The binder covered a mostly helical patch of the HTH-type transcriptional repressor ComR from Rhodobacterales, along with neighbouring loops. Serines, an arginine and a tyrosine made up much of this surface. All structures and binding outcomes here came from computation, and none was measured.

Target sequence: MPDQQKRQALGRPVGFDRETVLEIAMEFLWNGGFEETPVGDLIDAMGLSRSSFYAAFGSKRGVLIGALRLYSARCIELLVDINRRDDERRIKLRDMIFGLAVVGDERGCFMANCISGQARHDPEIRQIAAEHNAAVEHFLTNLLSDDGSGSRPARARVLISAAYGATLLRAAGTHRAEIEEMLDALVDRV

Starting design, a 63-residue minibinder: MAKLTDEELEELAGKILNDKEAFESARQELAKKLGVKPEELTMDDVFNFLYDKLVEFYGKKDD

The two are predicted to dock like this:
């Protein structure tokens, strides 16, 4: 009796959902660290054979790139959902920044972790981060009032910087309530 | 020619798997070698076959 693997070897797309396995990979790498995770452990966590893994993703790096794009898409979905609400601009702005700041809690920000690690030597990862930051800047800029206190894009970048800083503080043990207080104070002043 | 790490050899084997003609050629070759029908071979069988051939060609670097 042929096993399940033989049917997949006939050159047809494998029977896994790419987004589902990338979500698993993202969580696994977020928890354990990219460099620290042996490729075999990642493959096992994703529930793939070695052949299916390499055919679909090429390498551990290929998985990281897919996971980063998924992470960015999830962050942007959060901002879209907040932006659609029938709320005051200040409330939306505060909720966007707080949501980004606590997304990983004690794990820190998945994007920031890769920026400090892999982006240093990987132009593609650097470009993904730049595109992500530009998208976030766009949402924040659109919510900031033109009150003469400075350019709206520059003020948006202050908020992005604070959100990244908040993720570092959270990872270092600063409680959520203190992060919330800090970001509330900042949003009132931009 | 410099030896390759295990991961590098696996990545190359995967690259060959994604070439439809190369994959089918390797599957036919392995089937003939083992005396089985090609459809009895899994993607893992062909992957491992390619990995072994790449080790013979490049040599495996100790990690």
């Amino acid at each position: 009796m042929p096993d399940q693997q033989k049917r997949q070897a006939l050159g047809r797309p494998v029977g896994f959902d790419r987004e589902t396995v990338l979500e698993i990979a993202m969580e696994f790498l977020w928890n354990g660290g990219f460099e620290e995770t042996p490729v075999g452990d990642l493959i096992d966590a994703m529930g793939l054979s070695r052949s299916s893994f390499y055919a679909a993703f090429g390498s551990k790096r290929g998985v990281l790139i897919g996971a980063l794009r998924l992470y960015s898409a999830r962050c942007i979905e959060l901002l879209v959902d907040i932006n659609r609400r029938d709320d005051e601009r200040r409330i939306k702005l505060r909720d966007m920044i707080f949501g980004l700041a606590v997304v990983g809690d004690e794990r820190g920000c998945f994007m920031a972790n890769c920026i400090s690690g892999q982006a240093r030597h990987d132009p593609e990862i650097r470009q993904i981060a730049a595109e992500h930051n530009a998208a976030v800047e766009h949402f924040l800029t659109n919510l900031l009032s033109d009150d003469g206190s400075g350019s709206r894009p520059a003020r948006a970048r202050v908020l992005i910087s604070a959100a990244y800083g908040a993720t570092l503080l959270r990872a270092a043990g600063t409680h959520r309530a203190e992060i919330e207080e800090m970001l509330d104070a900042l949003v009132d002043r931009v | 020619m410099a030896k390759l790490t295990d991961e590098e050899l696996e990545e190359l084997a995967g690259k060959i798997l994604n070439d439809k003609e190369a994959f089918e050629s390797a599957r036919q070759e392995l089937a003939k070698k083992l005396g089985v029908k090609p459809e009895e071979l899994t993607m893992d069988d062909v992957f491992n076959f390619l990995y072994d051939k790449l080790v013979e060609f490049y040599g495996k670097k100790d990690d």

At the start, the binder's first helix placed E7 against target V39, E10 against R50 and Y54, E11 against Y54 and S59, and N18 against A55. From its third helix, M43, D44 and F47 gathered around target S51. Each trial was built on the best design so far, the incumbent, and compared with it.

Trial 1 made M43Q in the third helix, and the modelled interaction got stronger. Methionine had only rested against target S51, while glutamine kept that contact and added a hydrogen bond. An amide of similar length probably suited the serine hydroxyl better than a greasy side chain did. Binder E10 also settled against target R50, and binder L17 lost its contact with S51. This became the incumbent.

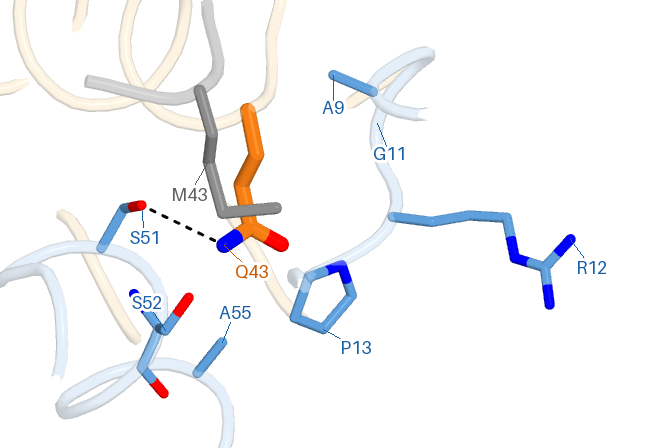
M43Q with target residues including S51 and S52, the old side chain in gray, the new one in orange and the target in blue. Here and below, any dashes link polar atoms that lie close in one sampled model; the description keeps to bonds found in a majority of the models.

Trial 2 combined E10K with Q43E, which left the modelled interaction far weaker. The binder could no longer be placed with confidence. E10 had formed a salt bridge with target R50 and a hydrogen bond with Y54, so lysine plausibly turned attraction into repulsion. Glutamate at 43 also lacked the amide's ability to donate a hydrogen bond. Either could have contributed.

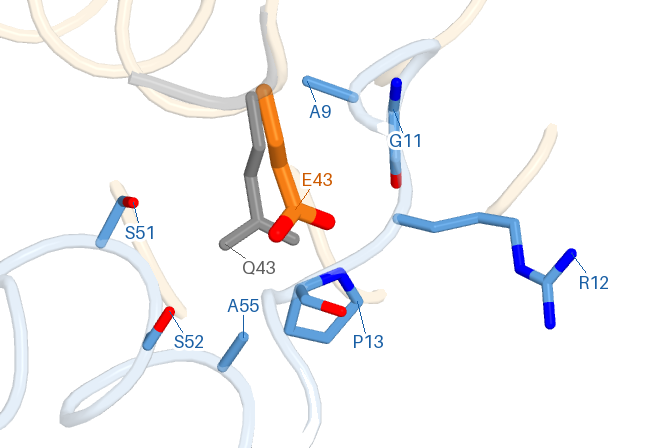
Q43E near target R12, S51 and S52, with the variant laid onto the earlier design's pose.

With E10K and E11I in trial 3, the modelled interaction again weakened greatly, and no reliable binding position emerged. Besides the charge reversal beside target R50, a branched hydrocarbon replaced the flexible glutamate lying against Y54 and S59. Both first-helix contacts changed at once, so their effects could not be separated.

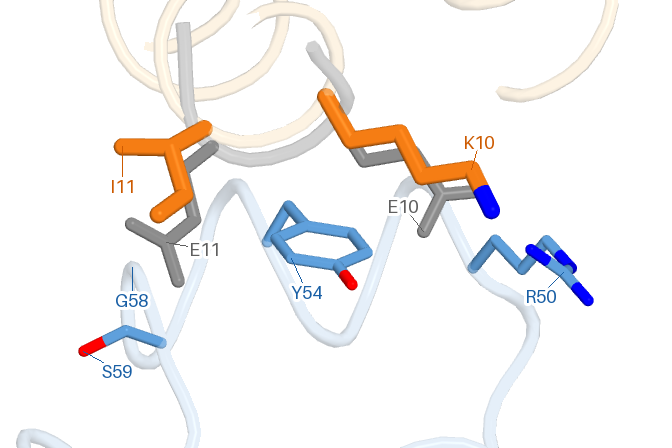
E10K and E11I with target R50, Y54, G58 and S59.

Trial 4 tested E11Q alone and gave a weaker modelled interaction. Glutamine lay against target Y54 and S59 just as glutamate had. The mutation removed a negative charge while keeping nearly the same shape, but the contacts did not explain the loss.

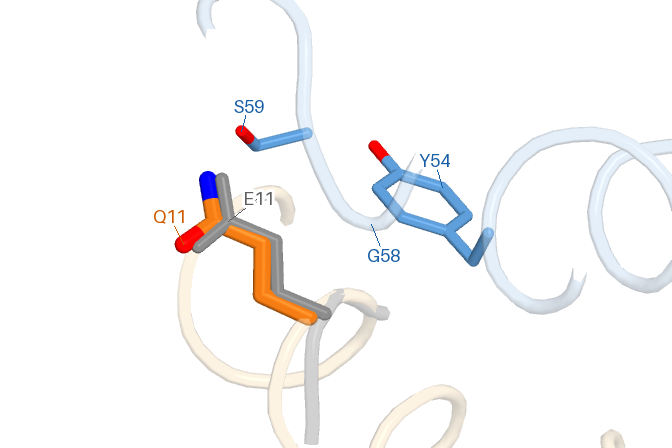
E11Q beside target Y54, G58 and S59.

In trial 5, E11T, L41M and Q43D together made the modelled interaction much weaker. The complex had no dependable arrangement. Binder L41 sat in a loop without lasting target contact, but the other mutations shortened side chains at the interface. Threonine may have fallen short of target Y54 and S59, and aspartate of S51.

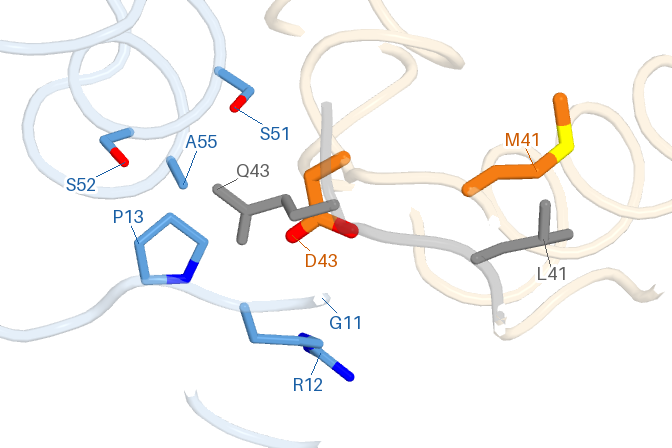
Q43D and L41M with target R12, S51, S52 and nearby residues.

Trial 6 introduced P38M and E40S, and the modelled interaction was essentially unchanged. These binder loop positions had no sustained contact with the target before or after, which probably explained why even removing a proline and a charge mattered so little. The incumbent stayed.

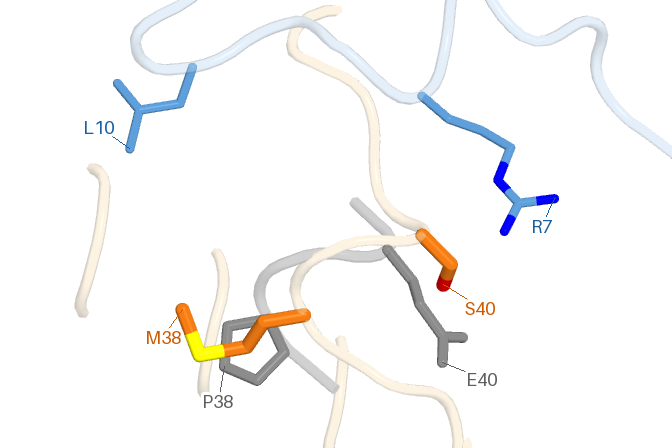
E40S and P38M shown with target R7 and L10.

Trial 7 paired L17Y with Q43D, and the modelled interaction became far weaker. Where the binder would sit was left uncertain. L17, on the first helix, had only grazed target S51 and A55, and a tyrosine ring may have crowded that spot. However, the shorter, charged aspartate at 43 could also have accounted for the result.

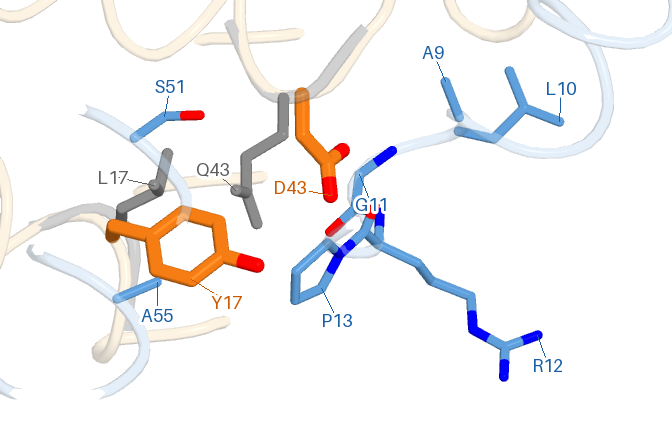
Q43D and L17Y near target S51 and A55, with the variant superimposed on the earlier design's pose.

K20E, F23R and Q43E, in trial 8, weakened the modelled interaction sharply. No trustworthy pose was found. Binder K20 and F23 lay in the second helix without consistent target contacts, so any harm there may have been indirect, for example through the binder's own packing. Only Q43E replaced an established partner of the target, at S51.

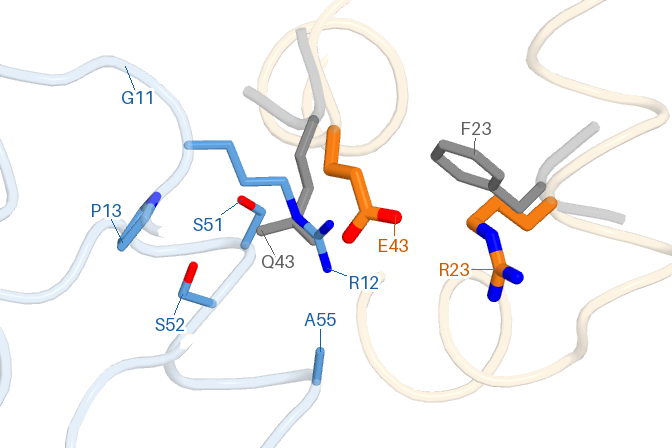
Q43E and F23R with target R12, S51, S52 and their neighbours.

Trial 9 took T42S with Q43E, and the modelled interaction got weaker. This time the contacts could be read. Glutamate formed a salt bridge with target R12 but gave up both the hydrogen bond and the close fit to S51, while binder L17 regained contact with that serine. Loop position 42 had no persistent target contact in either form. The likeliest reading was that the salt bridge did not repay what glutamine had provided.

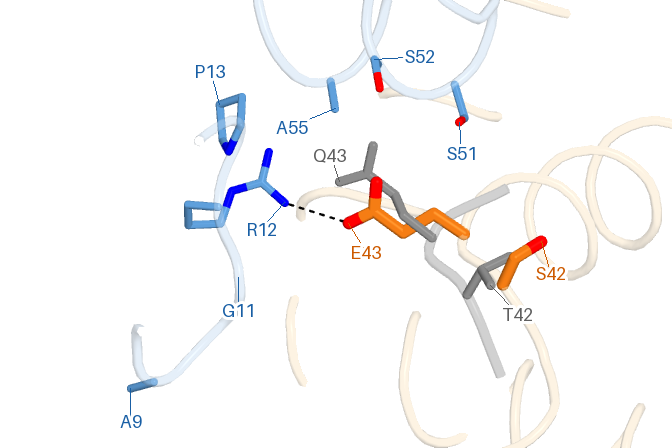
Q43E and T42S with target R12, S51 and S52 among the residues drawn.

For trial 10, E10K was joined by F23Y, and a far weaker modelled interaction resulted. Lysine still touched target Y54, but it lost the hydrogen bond and put positive charge close to R50, where the salt bridge had been. The binder shifted: its E7 moved from target V39 to Y54, and its E11 left Y54 and S59 for G58. With position 23 still off the interface, repulsion from R50 was the most plausible cause.

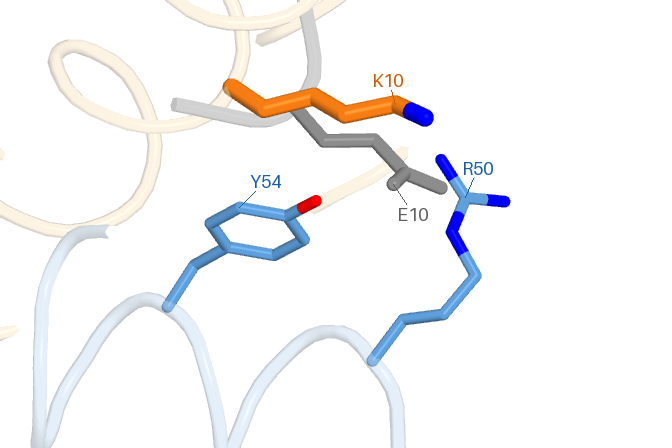
E10K beside target R50 and Y54.

Trial 11 brought in E10W, F23T and R27N, and the modelled interaction grew stronger. Tryptophan gave up the salt bridge and hydrogen bond but stayed against target R50 and Y54. A broad indole ring can lie well against both arginine and tyrosine, which may have made up for those losses. Binder Q43 gained a hydrogen bond to target S52, binder L17 met A55, and binder E7 left V39. Positions 23 and 27 showed no firm target contact in this comparison, though tryptophan was never tested without them. All three mutations were carried forward.

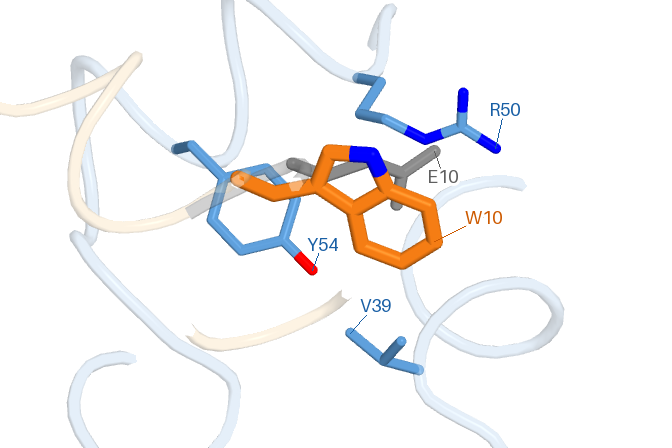
E10W with target V39, R50 and Y54.

Trial 12 applied E11Q and I16L, which strengthened the modelled interaction. Q11 kept glutamate's contacts with target Y54 and S59, and binder position 16 stayed clear of the target. The visible gain came from binder E7, which now lay against Y54 and hydrogen-bonded to it. Since E11Q alone had been unfavorable in trial 4, the difference may have come from I16L adjusting the first helix, or from the new background with W10 next door. Both mutations entered the incumbent.

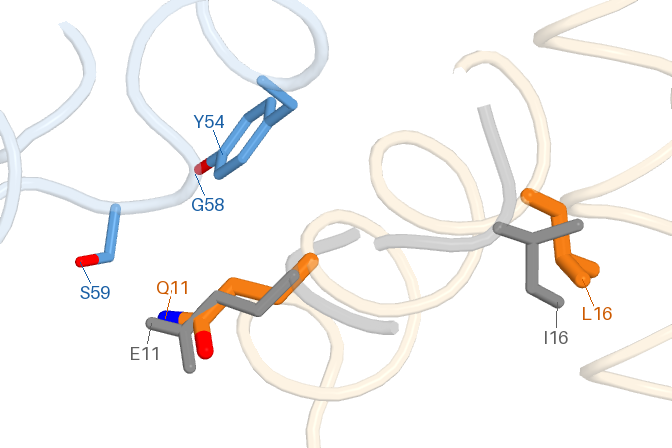
E11Q and I16L with target Y54, G58 and S59.

In trial 13 the mutations were N18P, T42K and D44Y, and the modelled interaction was much weaker. The binder's placement became unreliable. N18 had hydrogen-bonded to the backbone of target A55, which proline could not do, and proline also tends to disrupt helices. D44Y put a bulky ring where a small carboxylate had hydrogen-bonded to target S51. T42K added length and charge at a position that had just brushed target Q8. No single culprit could be identified.

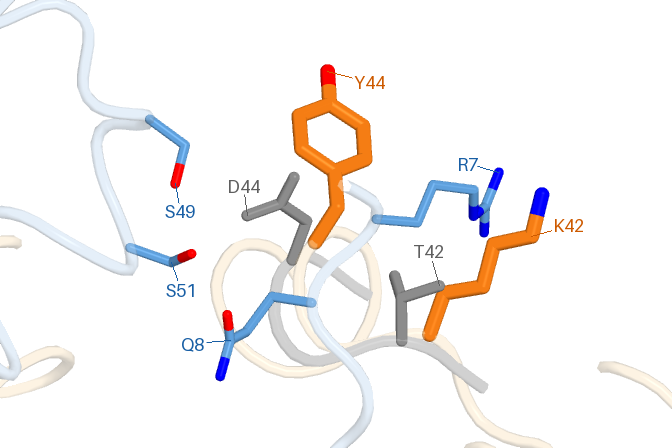
D44Y and T42K near target R7, Q8, S49 and S51, with the variant laid onto the earlier design's pose.

Trial 14, Q11K with Q43F, greatly weakened the modelled interaction. It yielded no convincing bound arrangement. In the incumbent, Q43 nestled against target Q8 and S51, with hydrogen bonds to S51 and S52 and a backbone-to-backbone bond with Q8. Phenylalanine's side chain could not hydrogen-bond to the serines and may have been too bulky. Lysine at 11 also brought positive charge beside target Y54 and S59, with an unknown share in the result.

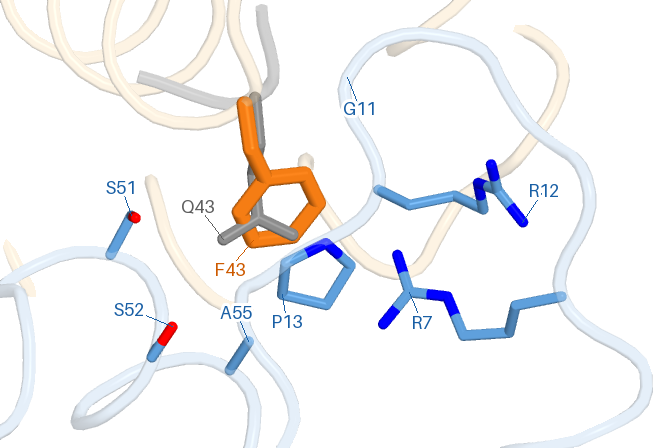
Q43F with target R12, S51, S52 and surrounding residues.

The modelled interaction got weaker with W10L and N18I in trial 15. Leucine still reached target Y54 but no longer covered R50. Isoleucine touched target A55 without asparagine's hydrogen bond to its backbone, and binder L17 slid from A55 to S51. Both new side chains offered hydrophobic contact, but apparently too little to replace the broad ring and the polar amide.

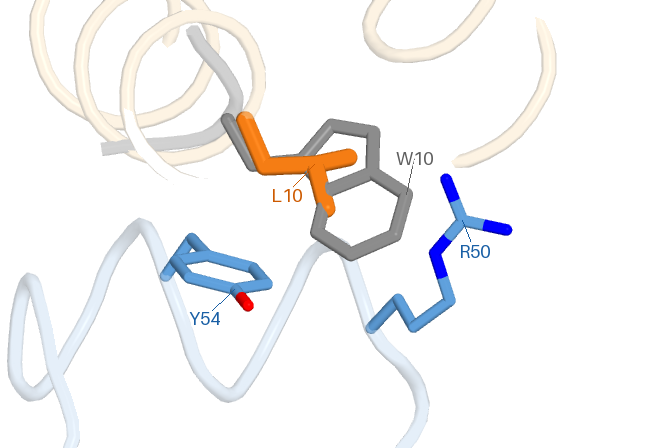
W10L beside target R50 and Y54.

Trial 16 combined W10I and Q43H, making the modelled interaction far weaker. Isoleucine held onto target R50 but lost Y54. Histidine rested against target L10, G11 and S51 without glutamine's hydrogen bonds. The binder moved, its D6 and E7 meeting target V39 and its E7 bonding to the backbone of target K60. Binder E7 also lost Y54, and binder Q11 lost S59. Loosening both helices' hold probably allowed this drift.

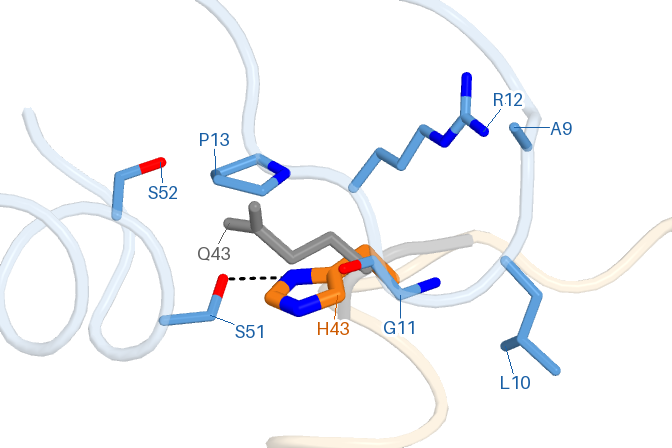
Q43H with target L10, G11, S51 and S52 among the residues drawn.

The best design was therefore the one from trial 12, carrying E10W, E11Q, I16L, F23T, R27N and M43Q. Its modelled interaction was far stronger than the starting design's, and its interface was predicted with confidence. In this complex, binder T23, N27 and V46 also lay against target L10, so the second helix did reach the target.

Final design: MAKLTDEELWQLAGKLLNDKEATESANQELAKKLGVKPEELTQDDVFNFLYDKLVEFYGKKDD

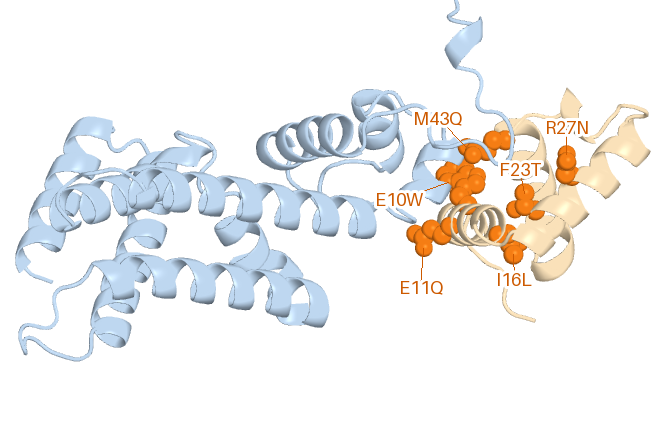
The whole final complex, with the target in pale blue, the binder in pale orange and side chains that differ from the start as orange spheres.

The predictions favored a binder that covered target R50 and Y54 while hydrogen-bonding to S51 and S52. Glutamine at binder position 43 had the clearest support, being the only gain isolated by a single mutation, and its neutral amide suited the serines. At position 10 the favored residue was tryptophan, broad enough to span R50 and Y54, with F47 against the same pair. Small polar side chains, N18 and D44, bonded to the A55 backbone and to S51. E7 and Q11 flanked Y54, although the preference for glutamine at 11 depended on context.

The predictions argued against lysine at 10, next to target R50, and against smaller aliphatic residues there that reached only R50 or only Y54. Designs with acidic or aromatic residues at 43 also fared worse, as did those that gave up the hydrogen bonds at 18 or 44. All of these came with other mutations, so the warnings were inferences. Binder loop positions 38 and 40 tolerated the changes tried but offered no predicted gain.